Biochemist: The target is a Peptidase M15A C-terminal domain-containing protein from Flavobacteriia: MPKKYKYFSENDFAKSKIILVPCSIKDMRPSTLERLDEAREYAGIPFKVTCGARSLEHELSKGRDGTTSHLVDHDKEILCKAVDLKLSNSSKRMIALRALLRAGFSRIGVYSWGLHVDDDENKPQNVMWYGGY

The starting binder is a nanobody: QVQLQESGGGLVQSGGSLRLSCAASRNIFSFYEMGWYRQAPGNQRELVASIDFHGDTGYVDSVKGRFTISRDIAENTVYLQMNSLNPEDTAVYYCKGERDTEFSDRDYWGKGTQVTVSS

Predicted starting complex, target first:
Amino acid sequence: MPKKYKYFSENDFAKSKIILVPCSIKDMRPSTLERLDEAREYAGIPFKVTCGARSLEHELSKGRDGTTSHLVDHDKEILCKAVDLKLSNSSKRMIALRALLRAGFSRIGVYSWGLHVDDDENKPQNVMWYGGY
Amino acid sequence: QVQLQESGGGLVQSGGSLRLSCAASRNIFSFYEMGWYRQAPGNQRELVASIDFHGDTGYVDSVKGRFTISRDIAENTVYLQMNSLNPEDTAVYYCKGERDTEFSDRDYWGKGTQVTVSS
């Protein structure tokens, strides 16, 4: 049976799909979702997931090399360690950021559309970047 | 709706460089993956380079190391820097915006700009 989360279900991910390939909550690493669930509890506001897992097929179809923290590749037992959150309001973005950090996310991307967060151990830790120029 | 307008095409000698620009009529980079495509006479339109809303880039093998896609979000513009051009790069180059959300998936194409590389 799928792992239960307090705030996230299949519907949060099935609607947040990459253009060519739908994704599923099963494509997400459970520990990443547990951390996101904790962050949502701390934040007290809804998180709108706009991008979860990306298949290797999708990434290759765009000429990319499959190194994204959003990658899922079931053949190699790789599950997605990243989510994108739509947070257009500046105050809500700050609330979410504090909660994500409190929950232990250590990799944060700040964009005009919201926040990218991941807990990918294979990448530099304790980093924040601005990707909106 | 979104309008895309390419510029920067032209005639260039083999080994030369060109920089293409794609100006969007409004800010689209929050929700669109952008790409450059090209179509030579008698061929299908093919991907050249892509950039997603994270700024992550992709390239087809034939242009890796020679072409660079980039964007300026403040100017609503996507660029394609093309170096070490050869005659096989001759084509009409199109800018494309692809929506990657639950909204209606409407793709937008520019009108194209001709790139001609002489031997």

Where do they meet?

Structural biologist: All structures and outcomes here are computed rather than measured, with binding judged from predicted complexes. The site includes the target's helical Lys62, its loop residues Arg54, Arg64 and Trp113, and its strand residues Asp84 and His116. The nanobody uses its three binding loops, CDR1 to CDR3, and some framework. Numbering is sequential along each chain, not by an antibody scheme.

Biochemist: Take F53D, in CDR2. Does predicted binding go up, go down or stay flat?

Structural biologist: Down, sharply. The binder's Phe53 rests against target Trp113 and hydrogen-bonds to it through the backbone. With aspartate, no reliable binding arrangement emerges. A small, charged group is probably a poor substitute for a ring beside tryptophan.

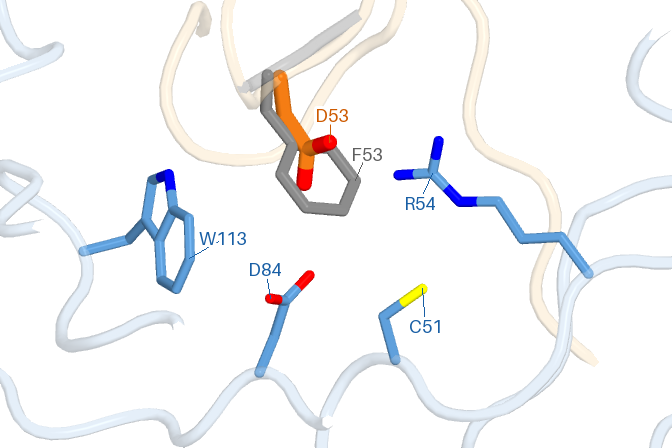
F53D is overlaid on the earlier pose, with the old side chain gray, the new one orange, and target Cys51, Arg54, Asp84 and Trp113 blue. Throughout, dashed lines are the polar contacts of just the one model drawn; the discussion ignores those that don't recur across predictions.

Biochemist: What is the expected outcome of D52A, next door?

Structural biologist: Probably much weaker binding. The binder's Asp52 forms a salt bridge with target Arg54. Alanine has no charge to offer the arginine, which may be why this variant cannot be placed with confidence.

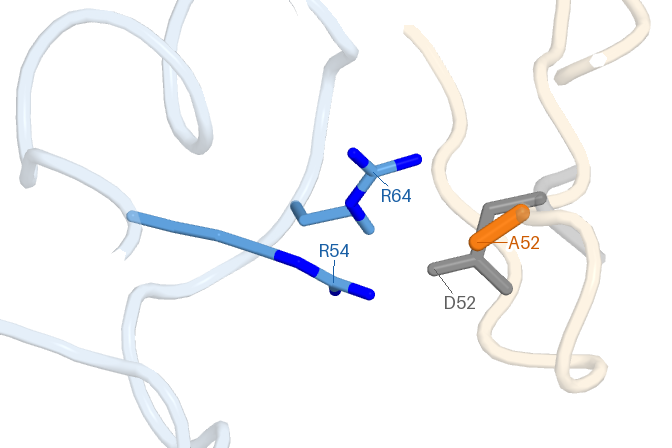
D52A is shown with target Arg54 and Arg64.

Biochemist: Does H54V, also in CDR2, tend to improve or spoil binding?

Structural biologist: It is predicted to spoil it badly. The binder's His54 nestles among target His70, Asp84, Tyr111, Trp113 and His116. It hydrogen-bonds to target Arg54 and Asp84, and through its backbone to Tyr111. Valine gives no dependable complex, plausibly because it lacks both the flat ring and its polar nitrogens.

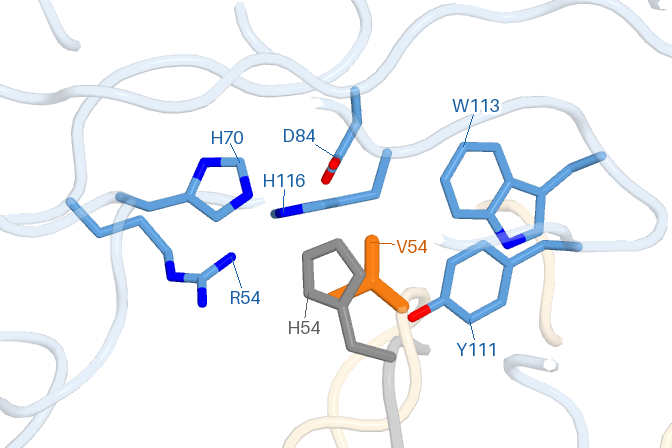
H54V is shown among target Arg54, His70, Asp84, Tyr111, Trp113 and His116.

Biochemist: Can H54L be regarded as beneficial?

Structural biologist: No, it is strongly detrimental to modelled binding, and the nanobody's placement is uncertain. Leucine is closer to histidine in size, but its side chain cannot hydrogen-bond to target Arg54 or Asp84. Hydrophobic bulk alone seems insufficient.

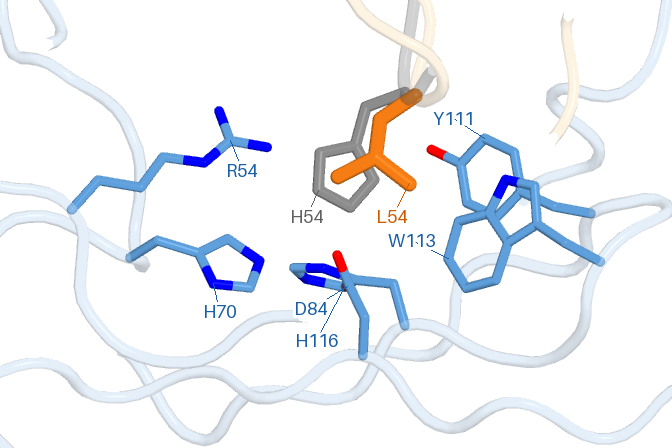
H54L is overlaid on the earlier pose near target Arg54, His70, Asp84 and Trp113.

Biochemist: Up, down or flat for S50Q, earlier in CDR2?

Structural biologist: Far down, by prediction. The binder's Ser50 lies against target Lys62, hydrogen-bonding to that residue's backbone and to target Arg64. Glutamine is also polar, yet yields no convincing fit. Its extra length may not suit such a close approach.

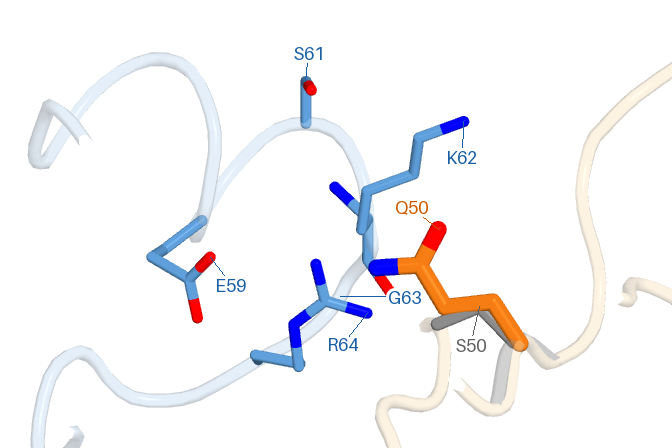
S50Q is overlaid on the earlier pose beside target Glu59, Ser61, Lys62, Gly63 and Arg64.

Biochemist: What should we expect from H54T?

Structural biologist: Greatly diminished binding is expected, with no trustworthy arrangement of the complex. Threonine can hydrogen-bond, but it is short and branched. It probably cannot reach target Asp84 while also covering the surrounding rings as histidine does.

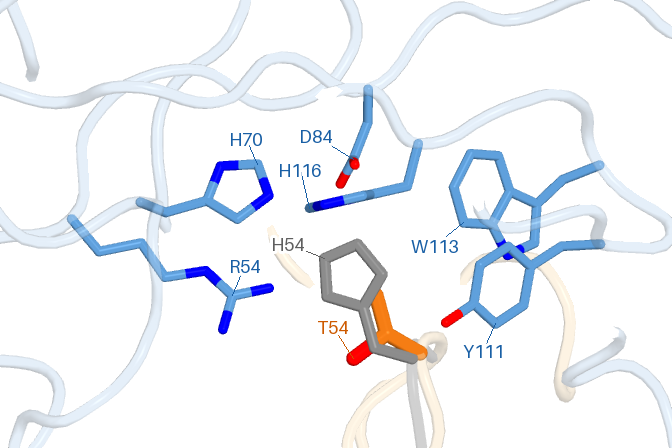
H54T is overlaid on the earlier pose among target His70, Asp84, Tyr111, Trp113 and His116.

Biochemist: Does E33D, in CDR1, improve binding or spoil it?

Structural biologist: It spoils predicted binding severely. The binder's Glu33 makes a salt bridge with target Arg64, whereas the aspartate variant has no well-defined placement. The charge is unchanged and the side chain is one carbon shorter, so reach or geometry seems to matter.

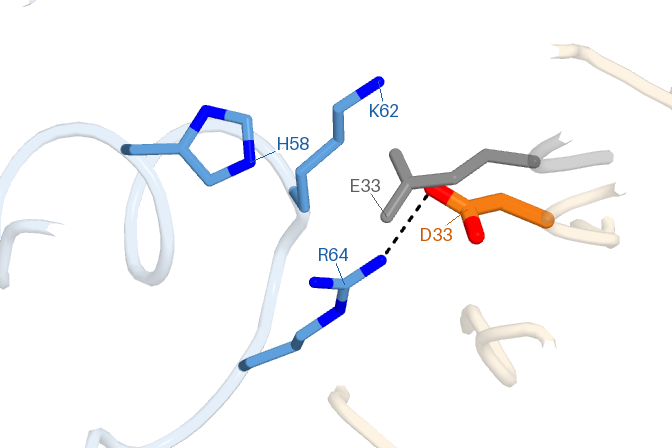
E33D is shown with target His58, Lys62 and Arg64.

Biochemist: Is F31L in CDR1, together with R99D in CDR3, beneficial?

Structural biologist: No, the pair is predicted to be highly detrimental. The binder's Phe31 leans on target Lys86, while its Arg99 only grazes target Ile19. With the ring removed and the charge reversed, no credible complex appears. The effects of the two mutations cannot be separated here.

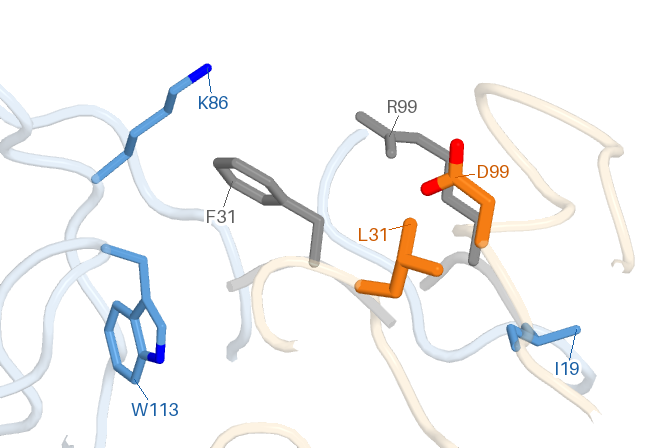
F31L and R99D are overlaid on the earlier pose with target Ile19, Lys86 and Trp113.

Biochemist: Which way does binding move with F31W and E33W, both in CDR1?

Structural biologist: Steeply down in the prediction. Bulky tryptophans replace the side chains that meet target Lys86 and Arg64, and the binding arrangement becomes unclear. Losing the salt bridge to Arg64 could contribute, as could crowding at either position.

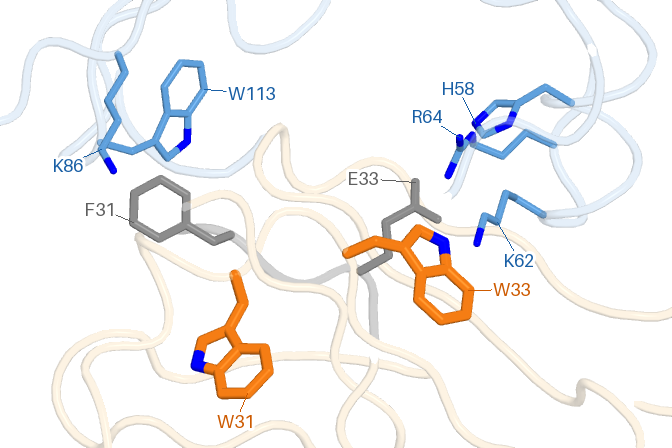
F31W and E33W are shown with target His58, Lys62, Arg64, Lys86 and Trp113.

Biochemist: What is the expected outcome of H54D combined with D100R, in CDR3?

Structural biologist: Probably much poorer binding, and the nanobody shifts. Its Asp54 keeps the backbone bond to target Tyr111 and hydrogen-bonds to target His70 and His116, but sits near the target's Asp84, where like charges may repel. The binder's Asp100 lies against target Ile18 and Ile19, whereas Arg100 only skims the stretch from Ile19 to Pro22.

Elsewhere, binder Glu33 gains a hydrogen bond to target His58 and binder Phe53 meets target Leu20, but binder Asp52 approaches the like-charged target Glu59. Binder Ser30 loses its hydrogen bond to target Ser112, and binder Glu102 its salt bridge to target Lys48. Neither mutation can be blamed alone.

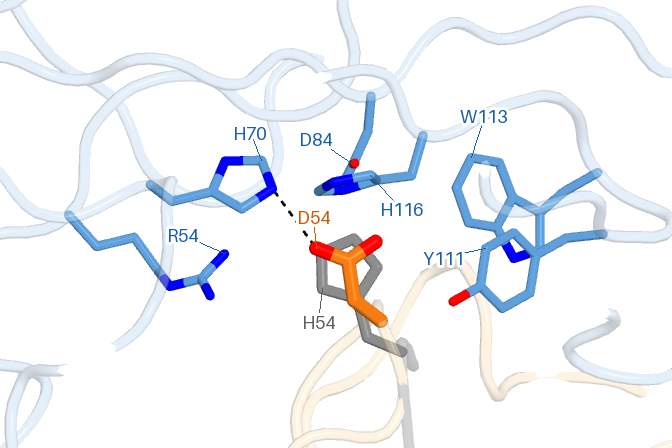
H54D is shown among target Arg54, His70, Asp84, Tyr111 and His116.

Biochemist: Do F31L and S50A together tend to help or harm?

Structural biologist: They harm computed binding greatly, leaving no reliable fit. Leucine replaces the ring beside target Lys86, and alanine lacks the hydroxyl that serine offers target Lys62 and Arg64. Those lost hydrogen bonds are a plausible cause, though not an isolated one. The starting nanobody remains the best design so far.

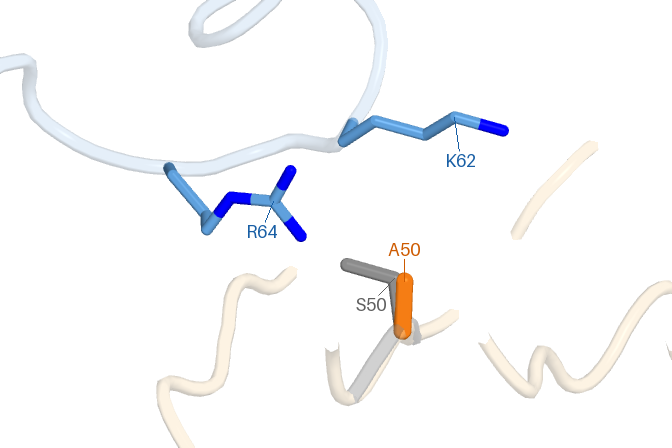
S50A is overlaid on the earlier pose beside target Lys62 and Arg64.

Biochemist: Can D100K, in CDR3, be regarded as beneficial?

Structural biologist: Yes, predicted binding improves, and this becomes the best design so far. Where the binder's Asp100 sits against target Ile18 and Ile19, Lys100 merely brushes Ile19 and Leu20. The salt bridge from binder Glu102 to target Lys48 also disappears. These contacts do not explain the gain.

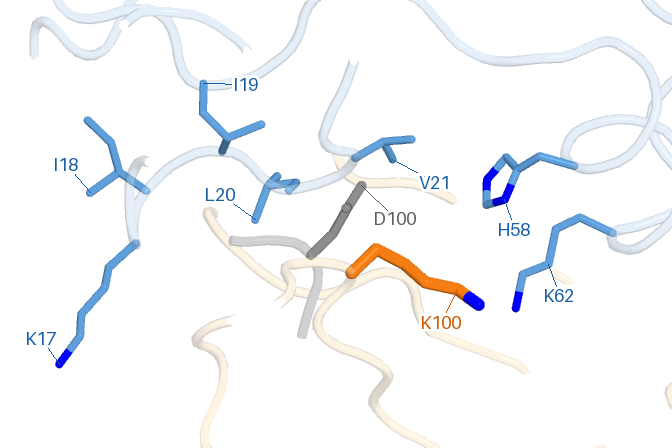
D100K is shown with target Lys17, Ile18, Ile19, Leu20 and Val21.

Biochemist: Keeping D100K, add F53P in CDR2 and E98S in CDR3. Up, down or flat?

Structural biologist: Predicted binding falls a long way. In the best design so far, Phe53 contacts target Leu20, Cys51 and Trp113, and binder Glu98 forms a salt bridge with target Lys62. The variant has no convincing placement. Proline lacks both the aromatic ring and a backbone hydrogen-bond donor, while serine lacks the charge, so either could contribute.

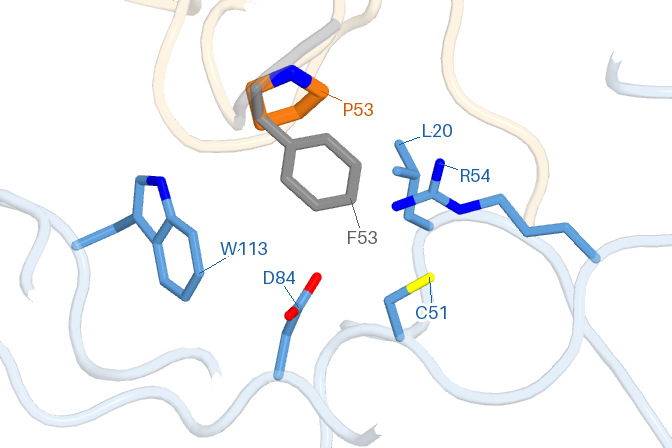
F53P is shown with target Leu20, Cys51, Arg54, Asp84 and Trp113.

Biochemist: What is expected if E98S is paired instead with Y59V, in CDR2?

Structural biologist: Probably weaker binding than with D100K alone. The binder's Tyr59 and the target's Gly63 share a hydrogen bond between their backbones, but Val59 hardly reaches that glycine. Binder Ser98 keeps only a glancing contact with target Lys62 in place of the salt bridge. Binder Arg99 settles against target Leu20, apparently without making up for these losses.

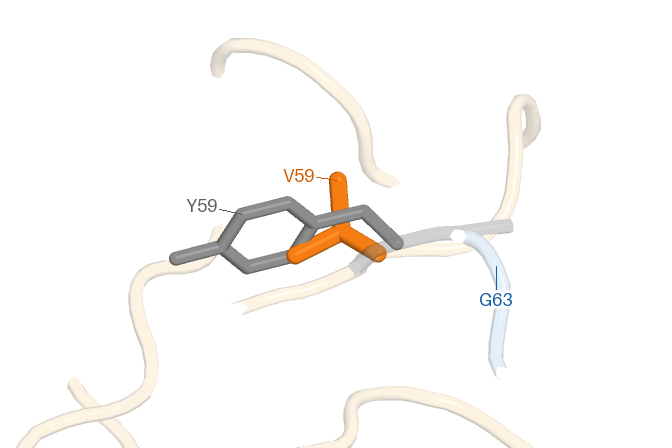
Y59V is shown beside target Gly63.

Biochemist: Does adding F29D and F31L, in CDR1, to the D100K design improve or spoil binding?

Structural biologist: It is predicted to improve it, and both mutations are kept. The binder's Phe29 lightly touches target Trp113, and Asp29 is similarly peripheral, near target Ser112 and Trp113. Binder Phe31 rests on target Leu20 and Lys86, whereas Leu31 has no consistent partner.

Nearby, binder Tyr32 now lies against target Val21 and His58, and binder Glu33 also presses on His58, although binder His54 loses a hydrogen bond to target His116. The benefit may come from CDR1 seating differently, but neither mutation earns the credit alone. F31L is evidently tolerable in this setting, which hints that R99D and S50A mattered in the earlier pairs.

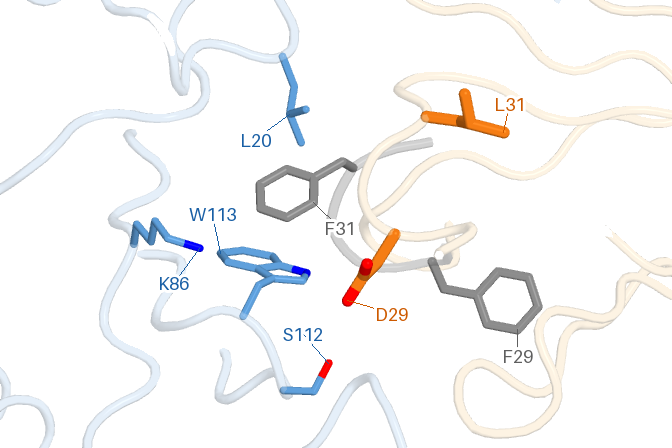
F29D and F31L are shown with target Leu20, Lys86, Ser112 and Trp113.

Biochemist: Which design is best overall?

Structural biologist: The one carrying F29D, F31L and D100K, which is predicted to bind far better than the start, with a confidently modelled interface. Its sequence is: QVQLQESGGGLVQSGGSLRLSCAASRNIDSLYEMGWYRQAPGNQRELVASIDFHGDTGYVDSVKGRFTISRDIAENTVYLQMNSLNPEDTAVYYCKGERKTEFSDRDYWGKGTQVTVSS

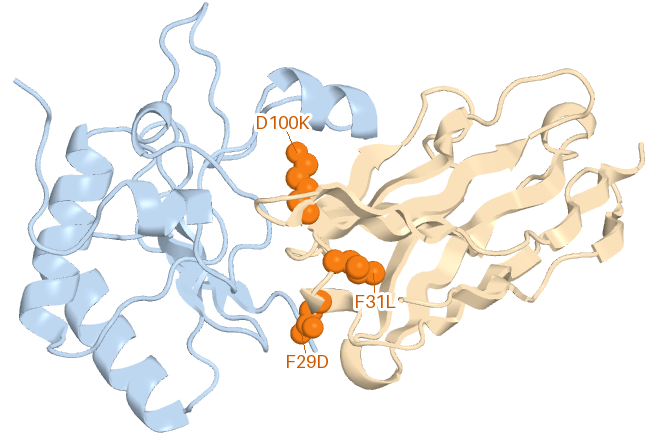
The final complex has the target in pale blue and the binder in pale orange, with the F29D, F31L and D100K side chains as orange spheres.

Biochemist: What does this target want from a binder?

Structural biologist: The predictions favor preserving the binder's CDR2 core: small, polar Ser50 against target Lys62 and Arg64, acidic Asp52 for target Arg54, aromatic Phe53 on target Trp113, and His54, whose ring both packs and hydrogen-bonds beside target Asp84. In CDR1, they favor the full length of Glu33 for reaching target Arg64. The binder's Tyr59 and Glu98 also look worth keeping, though they change only in paired mutations.

The room for improvement appears to lie at the edges, with binder Lys100, and with Asp29 and Leu31 together. The predictions argue against aliphatic or short polar replacements for the binder's His54, losing its aromatic ring at 53, lengthening its Ser50, and shortening or neutralizing the acids that meet the target's arginines.